The antibiotic-recognition domain of a TipAS-like protein offers a binder a groove between helices, and the chemical problem is its mixed lining. Aromatic and sulfur-containing side chains want greasy partners, but lysines, arginines, glutamates and asparagines sit among them, so a side chain that suits one spot may be wasted a turn away. The binder discussed here is a 63-residue minibinder built from three helices.

Target, TipAS antibiotic-recognition domain-containing protein from Clostridia: MLGSSTKNSVITRSAASFLLNRRPKNGCISRSWVNKMKNYETEARSRWGNTDAYREHEQKTKNYTKEKWAEANDGMMAIFAEFAVCKNSGASTNSAEAQALVAKLQAHITANYYTCTDEILAGLGQMYVADERFKKNIDKYGEGTAEFAADAIAAYTK
Starting binder: MMTKEEFLEEMEKAVREHPELAELALKLLEWIEEDEEAGEVNYDNYYFQLIQQVEISEALRRQ

This is the structural model for those sequences.
């Protein structure tokens, strides 16, 4: 069996793959991780640096402080809390109250992130229930809140 | 509660799929390190900020 040396190489590769899958603790991972992100940043600038979408993302990120990001996030979560109250009151997703909350969400995103067209808003609504971690975070205000908001958005954007 | 390891994994996945978010990812890491030095860190809050930007980025690509 002349594959013994190859098996040793495979075992070495498996150990390396195992370490990558378990992500080593702290320091060394942080440095390697930062270099990886810088490589992605360079790739993004190279590929999309002259597009309007990339310029808007870059300008937004450049101007945001830690506090501004937190404030924008808190404001958005407060709107989802209002959706939960609206749902618990028994209002339908196409009610005036629910539709006003959708308009409030659209205005919040426009003021803090990007001009949120009805098309963008419709896509975000679909994503709120498709992304499990985001949905779970919204549903902290009450089970079904993300689905209620998504349905209200779908009604609004038709 | 999200661990640091889970958060870094999600951030790498997000930036691999959306390289335009790499600058945000570097800022989030700086803020996380500040919070760790202060003895107070909440990775769930950073995850929510990250995923929100992923969703906006995906929506913009559909236009």
């Amino acid at each position: 069996m002349l594959g013994s040396s190859t098996k040793n190489s495979v075992i070495t590769r498996s150990a390396a793959s195992f370490l990558l899958n378990r992500r080593p603790k702290n320091g060394c991972i942080s440095r390697s991780w930062v270099n990886k992100m810088k490589n992605y940043e360079t790739e993004a600038r190279s590929r999309w640096g002259n597009t309007d979408a990339y310029r808007e993302h870059e300008q937004k990120t450049k101007n945001y402080t830690k506090e501004k990001w937190a404030e924008a996030n808190d404001g958005m979560m407060a709107i989802f809390a209002e959706f939960a109250v609206c749902k618990n009151s028994g209002a339908s997703t196409n009610s005036a109250e629910a539709q006003a909350l959708v308009a409030k969400l659209q205005a919040h995103i426009t003021a803090n992130y990007y001009t949120c067209t009805d098309e963008i808003l419709a896509g975000l609504g679909q994503m709120y229930v498709a992304d499990e971690r985001f949905k779970k975070n919204i549903d902290k205000y009450g089970e079904g809140t993300a689905e209620f908001a998504a349905d209200a958005i779908a009604a609004y954007t038709k | 509660m999200m661990t640091k390891e889970e958060f870094l994994e999600e951030m790498e996945k997000a930036v691999r799929e959306h390289p335009e978010l790499a600058e945000l990812a570097l800022k989030l890491l700086e803020w996380i390190e500040e919070d760790e030095e202060a003895g107070e860190v909440n990775y769930d809050n950073y995850y929510f900020q990250l995923i929100q930007q992923v969703e906006i980025s995906e929506a913009l690509r559909r236009q």

Nothing here has been measured at the bench: the structures are computed, and each effect is called from how favorable a model predicts the interface to be.

In the starting model, the binder's first helix lies near the target's Trp33, Met37 and Tyr40. Its second helix runs from the target's Ala44 and Trp48 to Lys66 and Trp69, and its third covers Asn73, Met76, Tyr114, Leu124 and Phe134. Each variant below is built on the best design so far.

## Variant 1: Glu20→Asp

Glu20, on the binder's second helix, becomes Asp, and the predicted effect is neutral. The starting design stays the best so far. Glu20 rests against the target's Tyr54, and Asp20 does the same. The substitution keeps the negative charge and shortens the side chain by one carbon, which probably explains why so little changes.

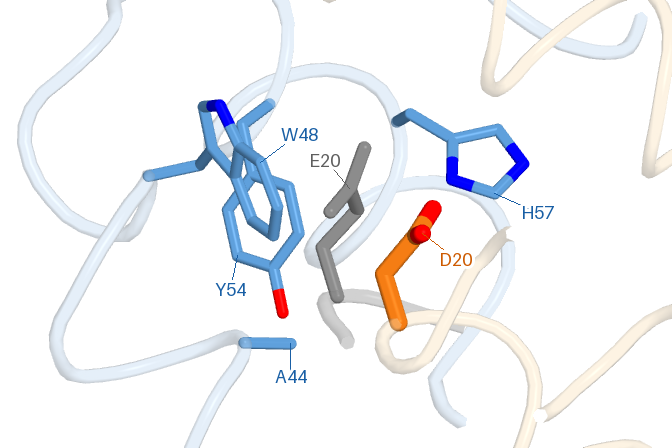
Binder Glu20→Asp beside target Ala44, Trp48, Tyr54 and His57, with the old side chain gray, the new one orange and the target's residues blue. Dashes in these pictures mark polar contacts in a single prediction; the description keeps to bonds found in a majority of the models.

## Variant 2: Tyr46→Trp

Tyr46, on the third helix, is replaced by Trp. No predicted effect emerges in either direction, and the substitution is not carried forward. Tyr46 only grazes the target's Lys66, whereas Trp46 lies firmly against it. The larger ring gains contact, but covering one lysine at this spot appears to add little.

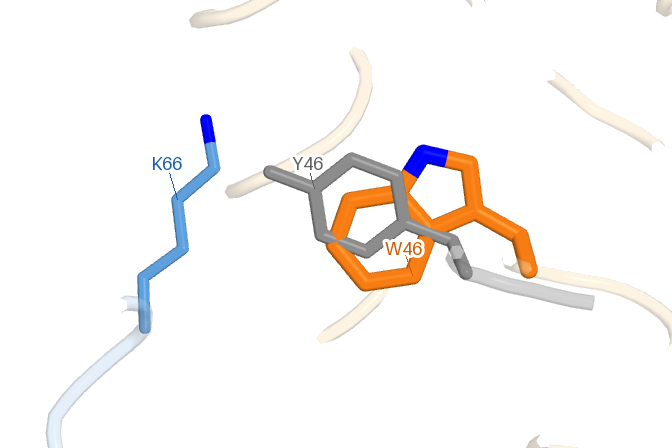
Binder Tyr46→Trp next to target Lys66.

## Variant 3: Glu33→Tyr

Here Glu33, on the second helix, turns into Tyr. The predicted effect is again neutral, so the starting design is kept. Glu33 has only a marginal contact with the target's Ser30. Tyr33 reaches the target's Arg22, packing on it and forming a hydrogen bond. Elsewhere, the binder's Glu12 loses its contact with the target's Lys36 and Trp31 loses Thr65, which may offset the gain.

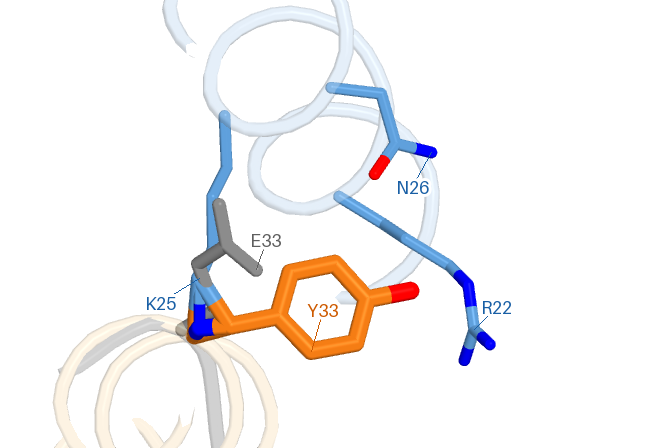
Binder Glu33→Tyr near target Arg22, Lys25 and Asn26, with the old binder laid onto the new pose.

## Variant 4: Gln63→Val

The last residue, Gln63, sits in the loop after the third helix. Changing it to Val has a neutral predicted effect, and the best design so far is unchanged. Gln63 hydrogen-bonds to the target's Thr117; Val63, which has no polar group to offer, makes no lasting contact. That single bond at the chain's end seems to be worth little.

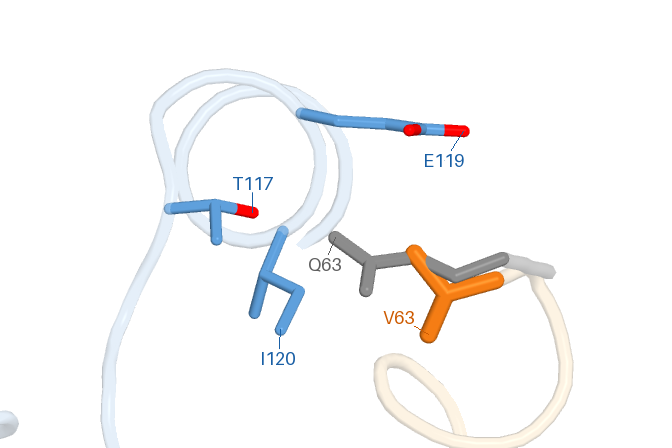
Binder Gln63→Val with target Thr117, Glu119 and Ile120.

## Variant 5: Trp31→Gln

With Trp31 on the second helix changed to Gln, the predicted effect is negative, and Trp31 stays. The tryptophan lies across the target's Thr65, Lys66 and Trp69. Gln31 is not placed with confidence, so its new contacts cannot be read. The likely cost is the broad aromatic surface, which a smaller, polar side chain cannot replace against Trp69.

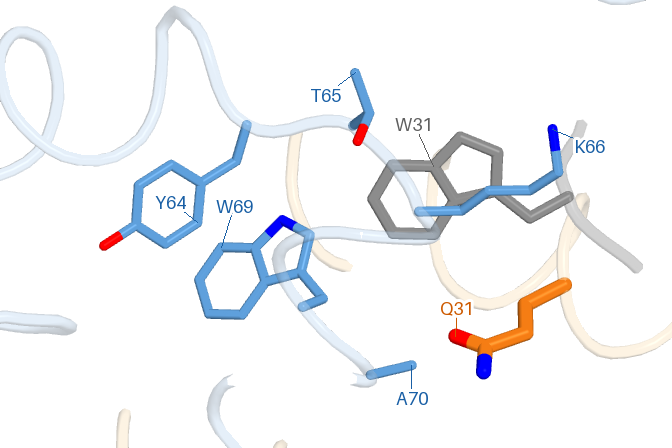
Binder Trp31→Gln among target Tyr64, Thr65, Lys66, Trp69 and Ala70.

## Variant 6: Pro19→Val

Pro19, near the start of the second helix, becomes Val, with a neutral predicted effect. The starting design remains in place. Both side chains pack on the target's Ala44 and Trp48. They are similarly compact and nonpolar, which plausibly makes them interchangeable here.

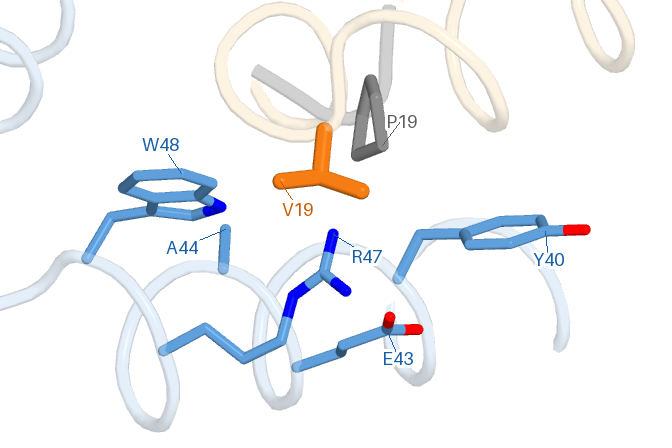
Binder Pro19→Val against target Tyr40, Glu43, Ala44, Arg47 and Trp48.

## Variant 7: Phe48→Ser

On the third helix, Phe48 gives way to Ser, and the predicted effect is strongly positive. Ser48 is carried forward. Phe48 packs on the target's Phe134 and Asn137; Ser48 instead hydrogen-bonds to the target's Asn73. A small polar side chain probably suits this partly polar spot better than a bulky ring. The model also shows a new salt bridge between the binder's Glu17 and the target's Arg133, while the binder's Met2 and Tyr47 lose their packing on that arginine.

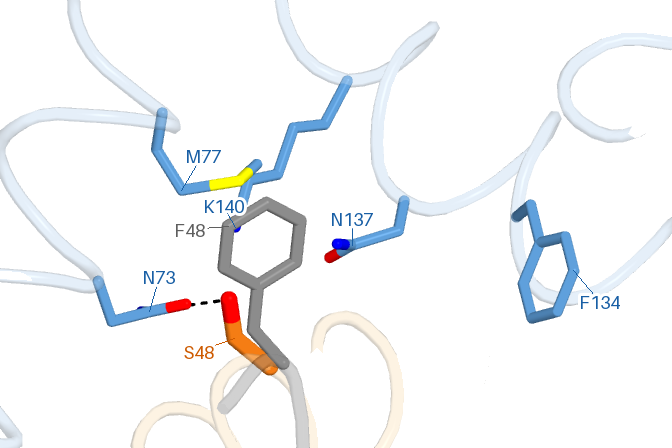
Binder Phe48→Ser facing target Asn73, Met77, Phe134, Asn137 and Lys140.

## Variant 8: Gln52→Met

Gln52, one turn further along the third helix, is changed to Met. The predicted effect is negative, and Gln52 is retained. The glutamine packs on the target's Met76 and Met77, but Met52 keeps only Met76. On hydrophobicity alone, methionine might look like the better match for two methionines. The lost contact fits the result without fully explaining it.

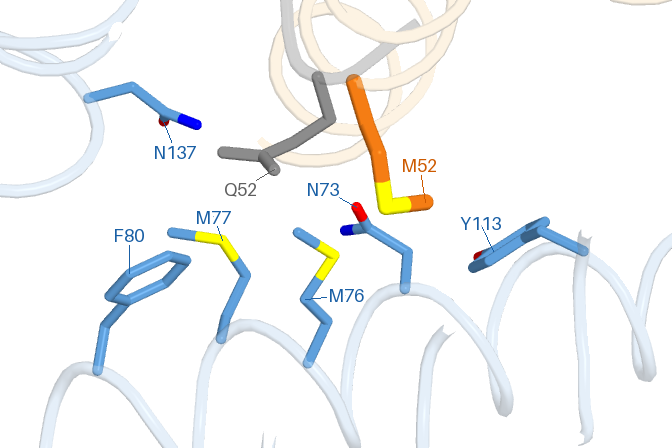
Binder Gln52→Met near target Asn73, Met76, Met77, Phe80, Tyr113 and Asn137.

## Variant 9: Val15→Gly

This substitution strips the side chain from Val15 on the first helix. Its predicted effect is negative, so the design with Ser48 still leads. Val15 packs on the target's Met37 and Tyr40, while Gly15 scarcely meets either. The simplest reading is lost hydrophobic contact. A new hydrogen bond from the binder's Glu12 to the target's Tyr40 does not make up for it, and Glu12 gives up its salt bridge with Lys36.

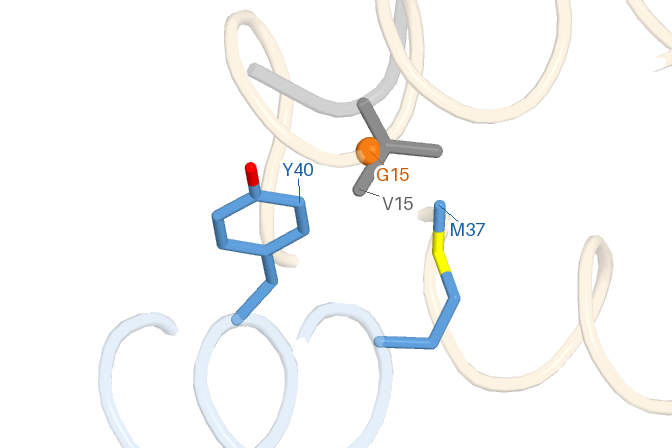
Binder Val15→Gly beside target Met37 and Tyr40.

## Variant 10: Arg16→Phe, Pro19→Leu and Trp31→Glu

Three substitutions arrive together, and their combined predicted effect is strongly negative. None is kept. Phe16 packs on the target's Tyr40 just as Arg16 does. Leu19 holds Pro19's contacts with Tyr40, Glu43 and Ala44 and adds Arg47. Glu31 still touches Lys66 but loses Trp69. That loss is a plausible contributor, since Trp31→Gln alone is also predicted to be unfavorable, though this variant cannot divide the blame.

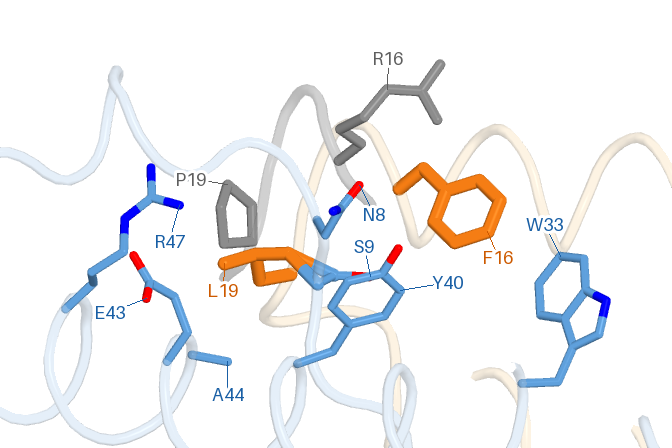
Binder Pro19→Leu and Arg16→Phe around target Asn8, Ser9, Trp33, Tyr40, Glu43, Ala44 and Arg47.

## Variant 11: Gln63→Asp

Gln63 at the chain's end is revisited, this time as Asp. The predicted effect is negative, and Gln63 stays. In the best design so far, Gln63 packs on the target's Ile120. Asp63 sits near the target's Glu119 instead, placing two negative charges close together. That repulsion is a likely reason why Asp fares poorly where uncharged Val was tolerated.

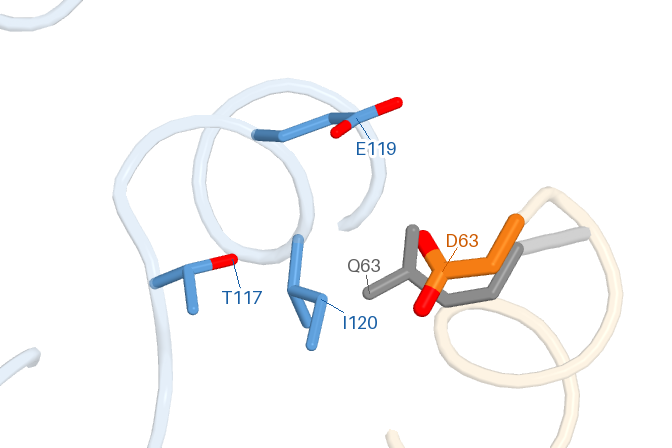
Binder Gln63→Asp with target Thr117, Glu119 and Ile120.

## Variant 12: Ile56→Leu

Ile56, on the third helix, becomes Leu, and a strongly positive predicted effect follows. Leu56 joins Ser48 in the best design so far. Ile56 packs on the target's Tyr113 and Tyr114. Leu56 keeps both, adds Ile109 and Leu124, and its backbone hydrogen-bonds to Tyr114. The two side chains have the same number of atoms, so the gain probably comes from leucine's shape, which fits this greasy pocket more fully.

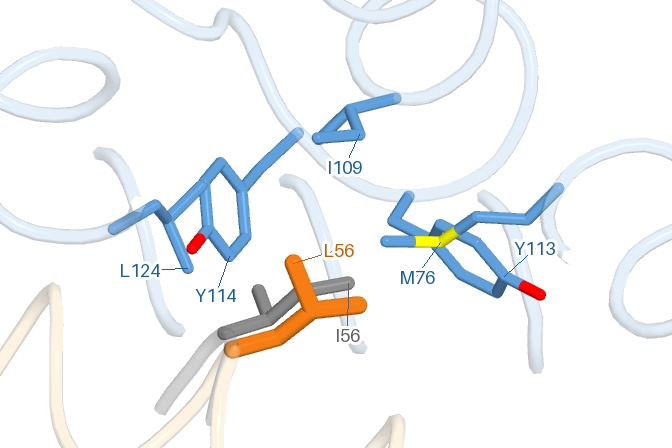
Binder Ile56→Leu in the pocket of target Met76, Ile109, Tyr113, Tyr114 and Leu124.

## Variant 13: Glu23→Gly, Gln49→Phe and Ala59→Ser

This variant combines one substitution on the second helix with two on the third. The predicted effect is strongly negative, and all three are dropped. Gly23 removes a negative charge near the target's Glu41. Phe49 trades Gln49's contact with Asn73 for Trp69 and Tyr113, while Ser59 touches Ile120 rather than Leu124. The whole binder also shifts on the target, so the contacts cannot show which substitution is responsible.

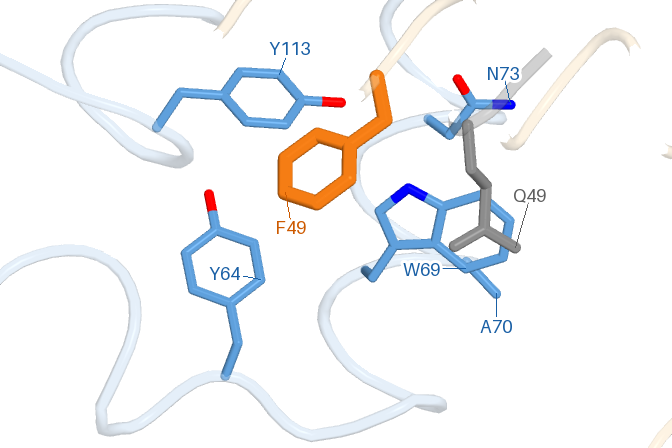
Binder Gln49→Phe near target Tyr64, Trp69, Ala70, Asn73 and Tyr113.

## Variant 14: Glu20→Gln

Glu20 now becomes Gln, which is similar in size but uncharged. The predicted effect is neutral, and Glu20 remains. In the best design so far, Glu20 packs on the target's Trp48 and Tyr54 and hydrogen-bonds to Trp48. Gln20 keeps only Tyr54. As with Asp20, the surviving Tyr54 contact may be enough at this position.

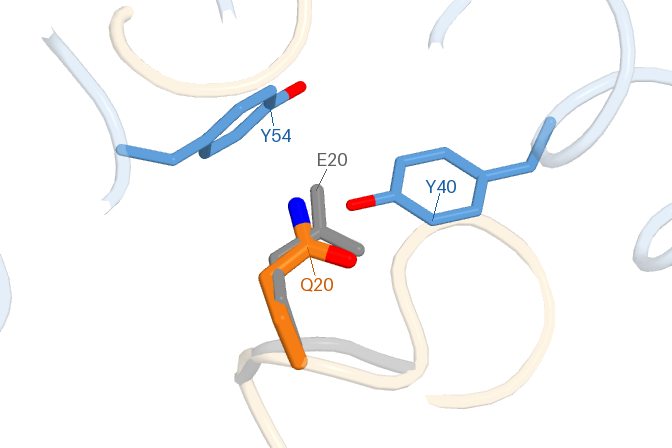
Binder Glu20→Gln by target Tyr40 and Tyr54, with the old binder laid onto the new pose.

## Variant 15: Val15→His, Leu26→Pro and Glu34→Phe

One substitution on the first helix and two on the second are tested together. Their joint predicted effect is negative, and none is carried forward. His15 still packs on the target's Tyr40 and also meets Met37. Pro26 leaves Met37 for Arg13, Ser14, Ala15 and Phe18. Phe34 loses Glu34's salt bridge with Lys66, as an uncharged ring must. That loss may contribute, but the three effects remain entangled.

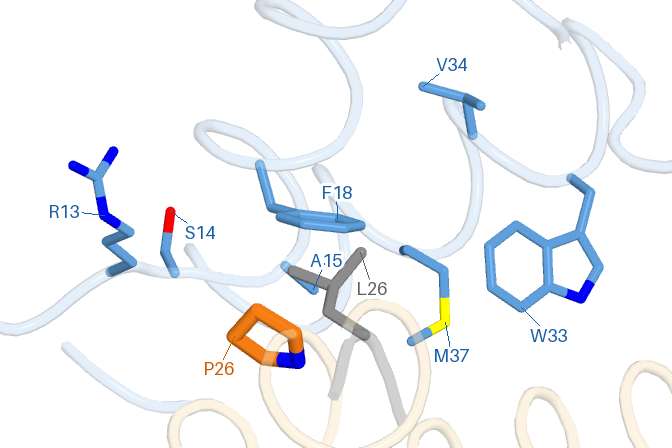
Binder Leu26→Pro with target Arg13, Ser14, Ala15, Phe18, Trp33, Val34 and Met37.

## Variant 16: Leu28→Phe, Glu55→Ser and Ser57→Ile

Leu28 on the second helix changes along with Glu55 and Ser57 on the third. The predicted effect is positive, and all three substitutions are carried forward. Neither Leu28 nor Phe28 makes a lasting contact with the target. Ser55 keeps Glu55's packing on Phe134 but gives up Tyr128. Ile57 packs on the target's His57, which Ser57 does not reach. This new nonpolar contact may help, but the credit belongs to the set.

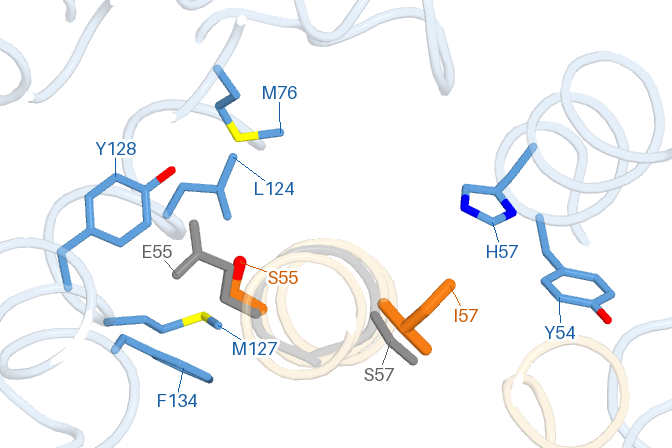
Binder Glu55→Ser and Ser57→Ile among target Tyr54, His57, Met76, Leu124, Met127, Tyr128 and Phe134.

## Variant 17: Glu12→Lys, Leu29→Tyr and Glu37→Asp

This set puts Lys at position 12 on the first helix, and Tyr and Asp at positions 29 and 37 on the second. The predicted effect is neutral, and the best design so far is untouched. Lys12, like Glu12, makes only marginal contact around the target's Trp33. Tyr29 keeps Ile29 but loses Trp33, and neither residue at position 37 touches the target steadily. The contacts do not reveal whether small effects cancel.

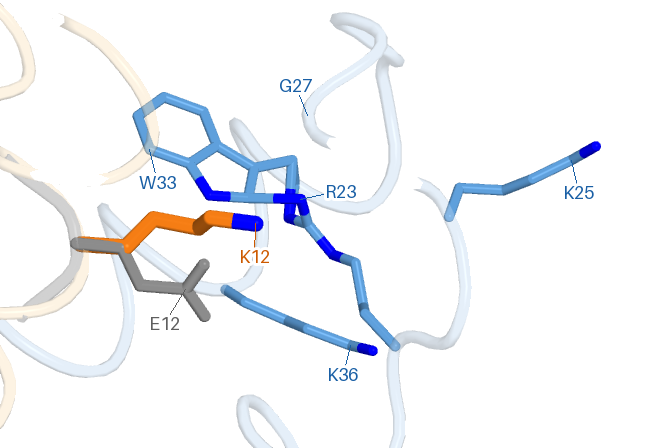
Binder Glu12→Lys near target Arg23, Lys25, Gly27, Trp33 and Lys36.

## Variant 18: Tyr47→Gln

Tyr47, on the third helix, is changed to Gln. The predicted effect is neutral, and Tyr47 stays. It only brushes the target's Arg133, and Gln47 makes no steady contact at all. With so little to lose, the result is unsurprising, although Glu20 also drops its contacts with the target's Ala44 and Trp48.

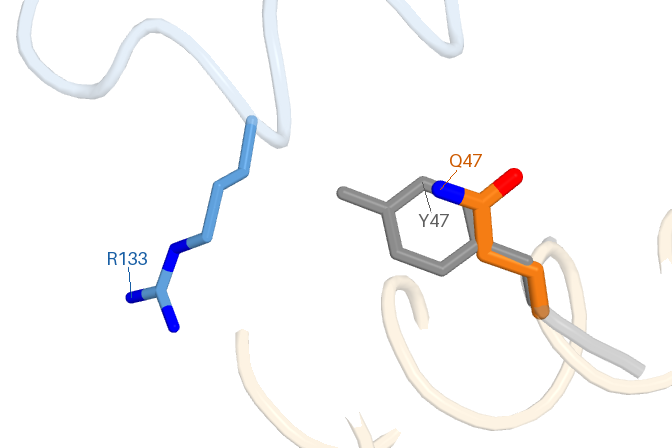
Binder Tyr47→Gln beside target Arg133.

## The final design

The overall best is the design from variant 16. It carries Phe28, Ser48, Ser55, Leu56 and Ile57, and its predicted improvement over the start is large.

Final binder: MMTKEEFLEEMEKAVREHPELAELALKFLEWIEEDEEAGEVNYDNYYSQLIQQVSLIEALRRQ

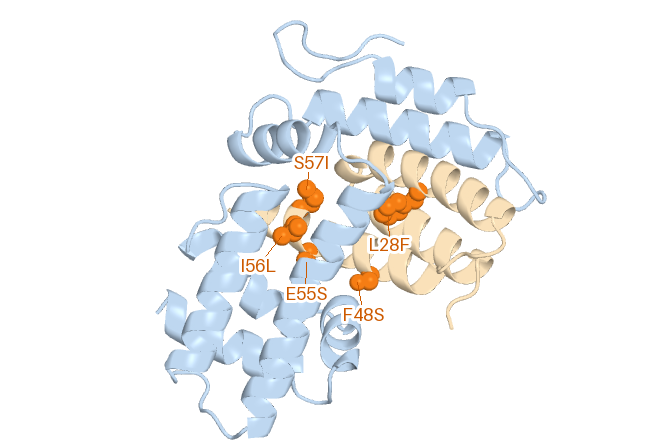
The whole final complex, with the target pale blue, the binder pale orange and the side chains that differ from the start shown as orange spheres.

## What this target wants from a binder

The predictions favor a third helix that matches its side chains to each part of the groove. Position 56 wants leucine, which fills the pocket formed by the target's Ile109, Tyr113, Tyr114 and Leu124 better than isoleucine. Position 48 wants a small polar residue: serine, bonded to the target's Asn73, is strongly preferred to phenylalanine. Position 52 favors glutamine over methionine, a reminder that a greasy surface does not always reward a greasier side chain.

On the second helix, position 31 calls for a broad aromatic. Tryptophan covers the target's Lys66 and Trp69; glutamine alone is unfavorable, and glutamate appears in a strongly unfavorable set. On the first helix, position 15 needs a real side chain against Met37 and Tyr40. Valine serves well and glycine does not, while histidine was tried only in company.

Other lessons are less certain. Keeping Glu34 opposite the target's Lys66 looks sensible, but its loss was never tested alone. Isoleucine at 57, facing the target's His57, came with Phe28 and Ser55, so its own value is unknown.

Some positions are forgiving. Position 20 accepts glutamate, aspartate or glutamine, position 19 accepts proline or valine, and the single changes tried at 33, 46 and 47 made no predicted difference. At position 63, avoid a negative charge near the target's Glu119; glutamine and valine are both tolerated. The predictions also advise against large combined changes at contact positions, which can shift the whole binder and hide the cause.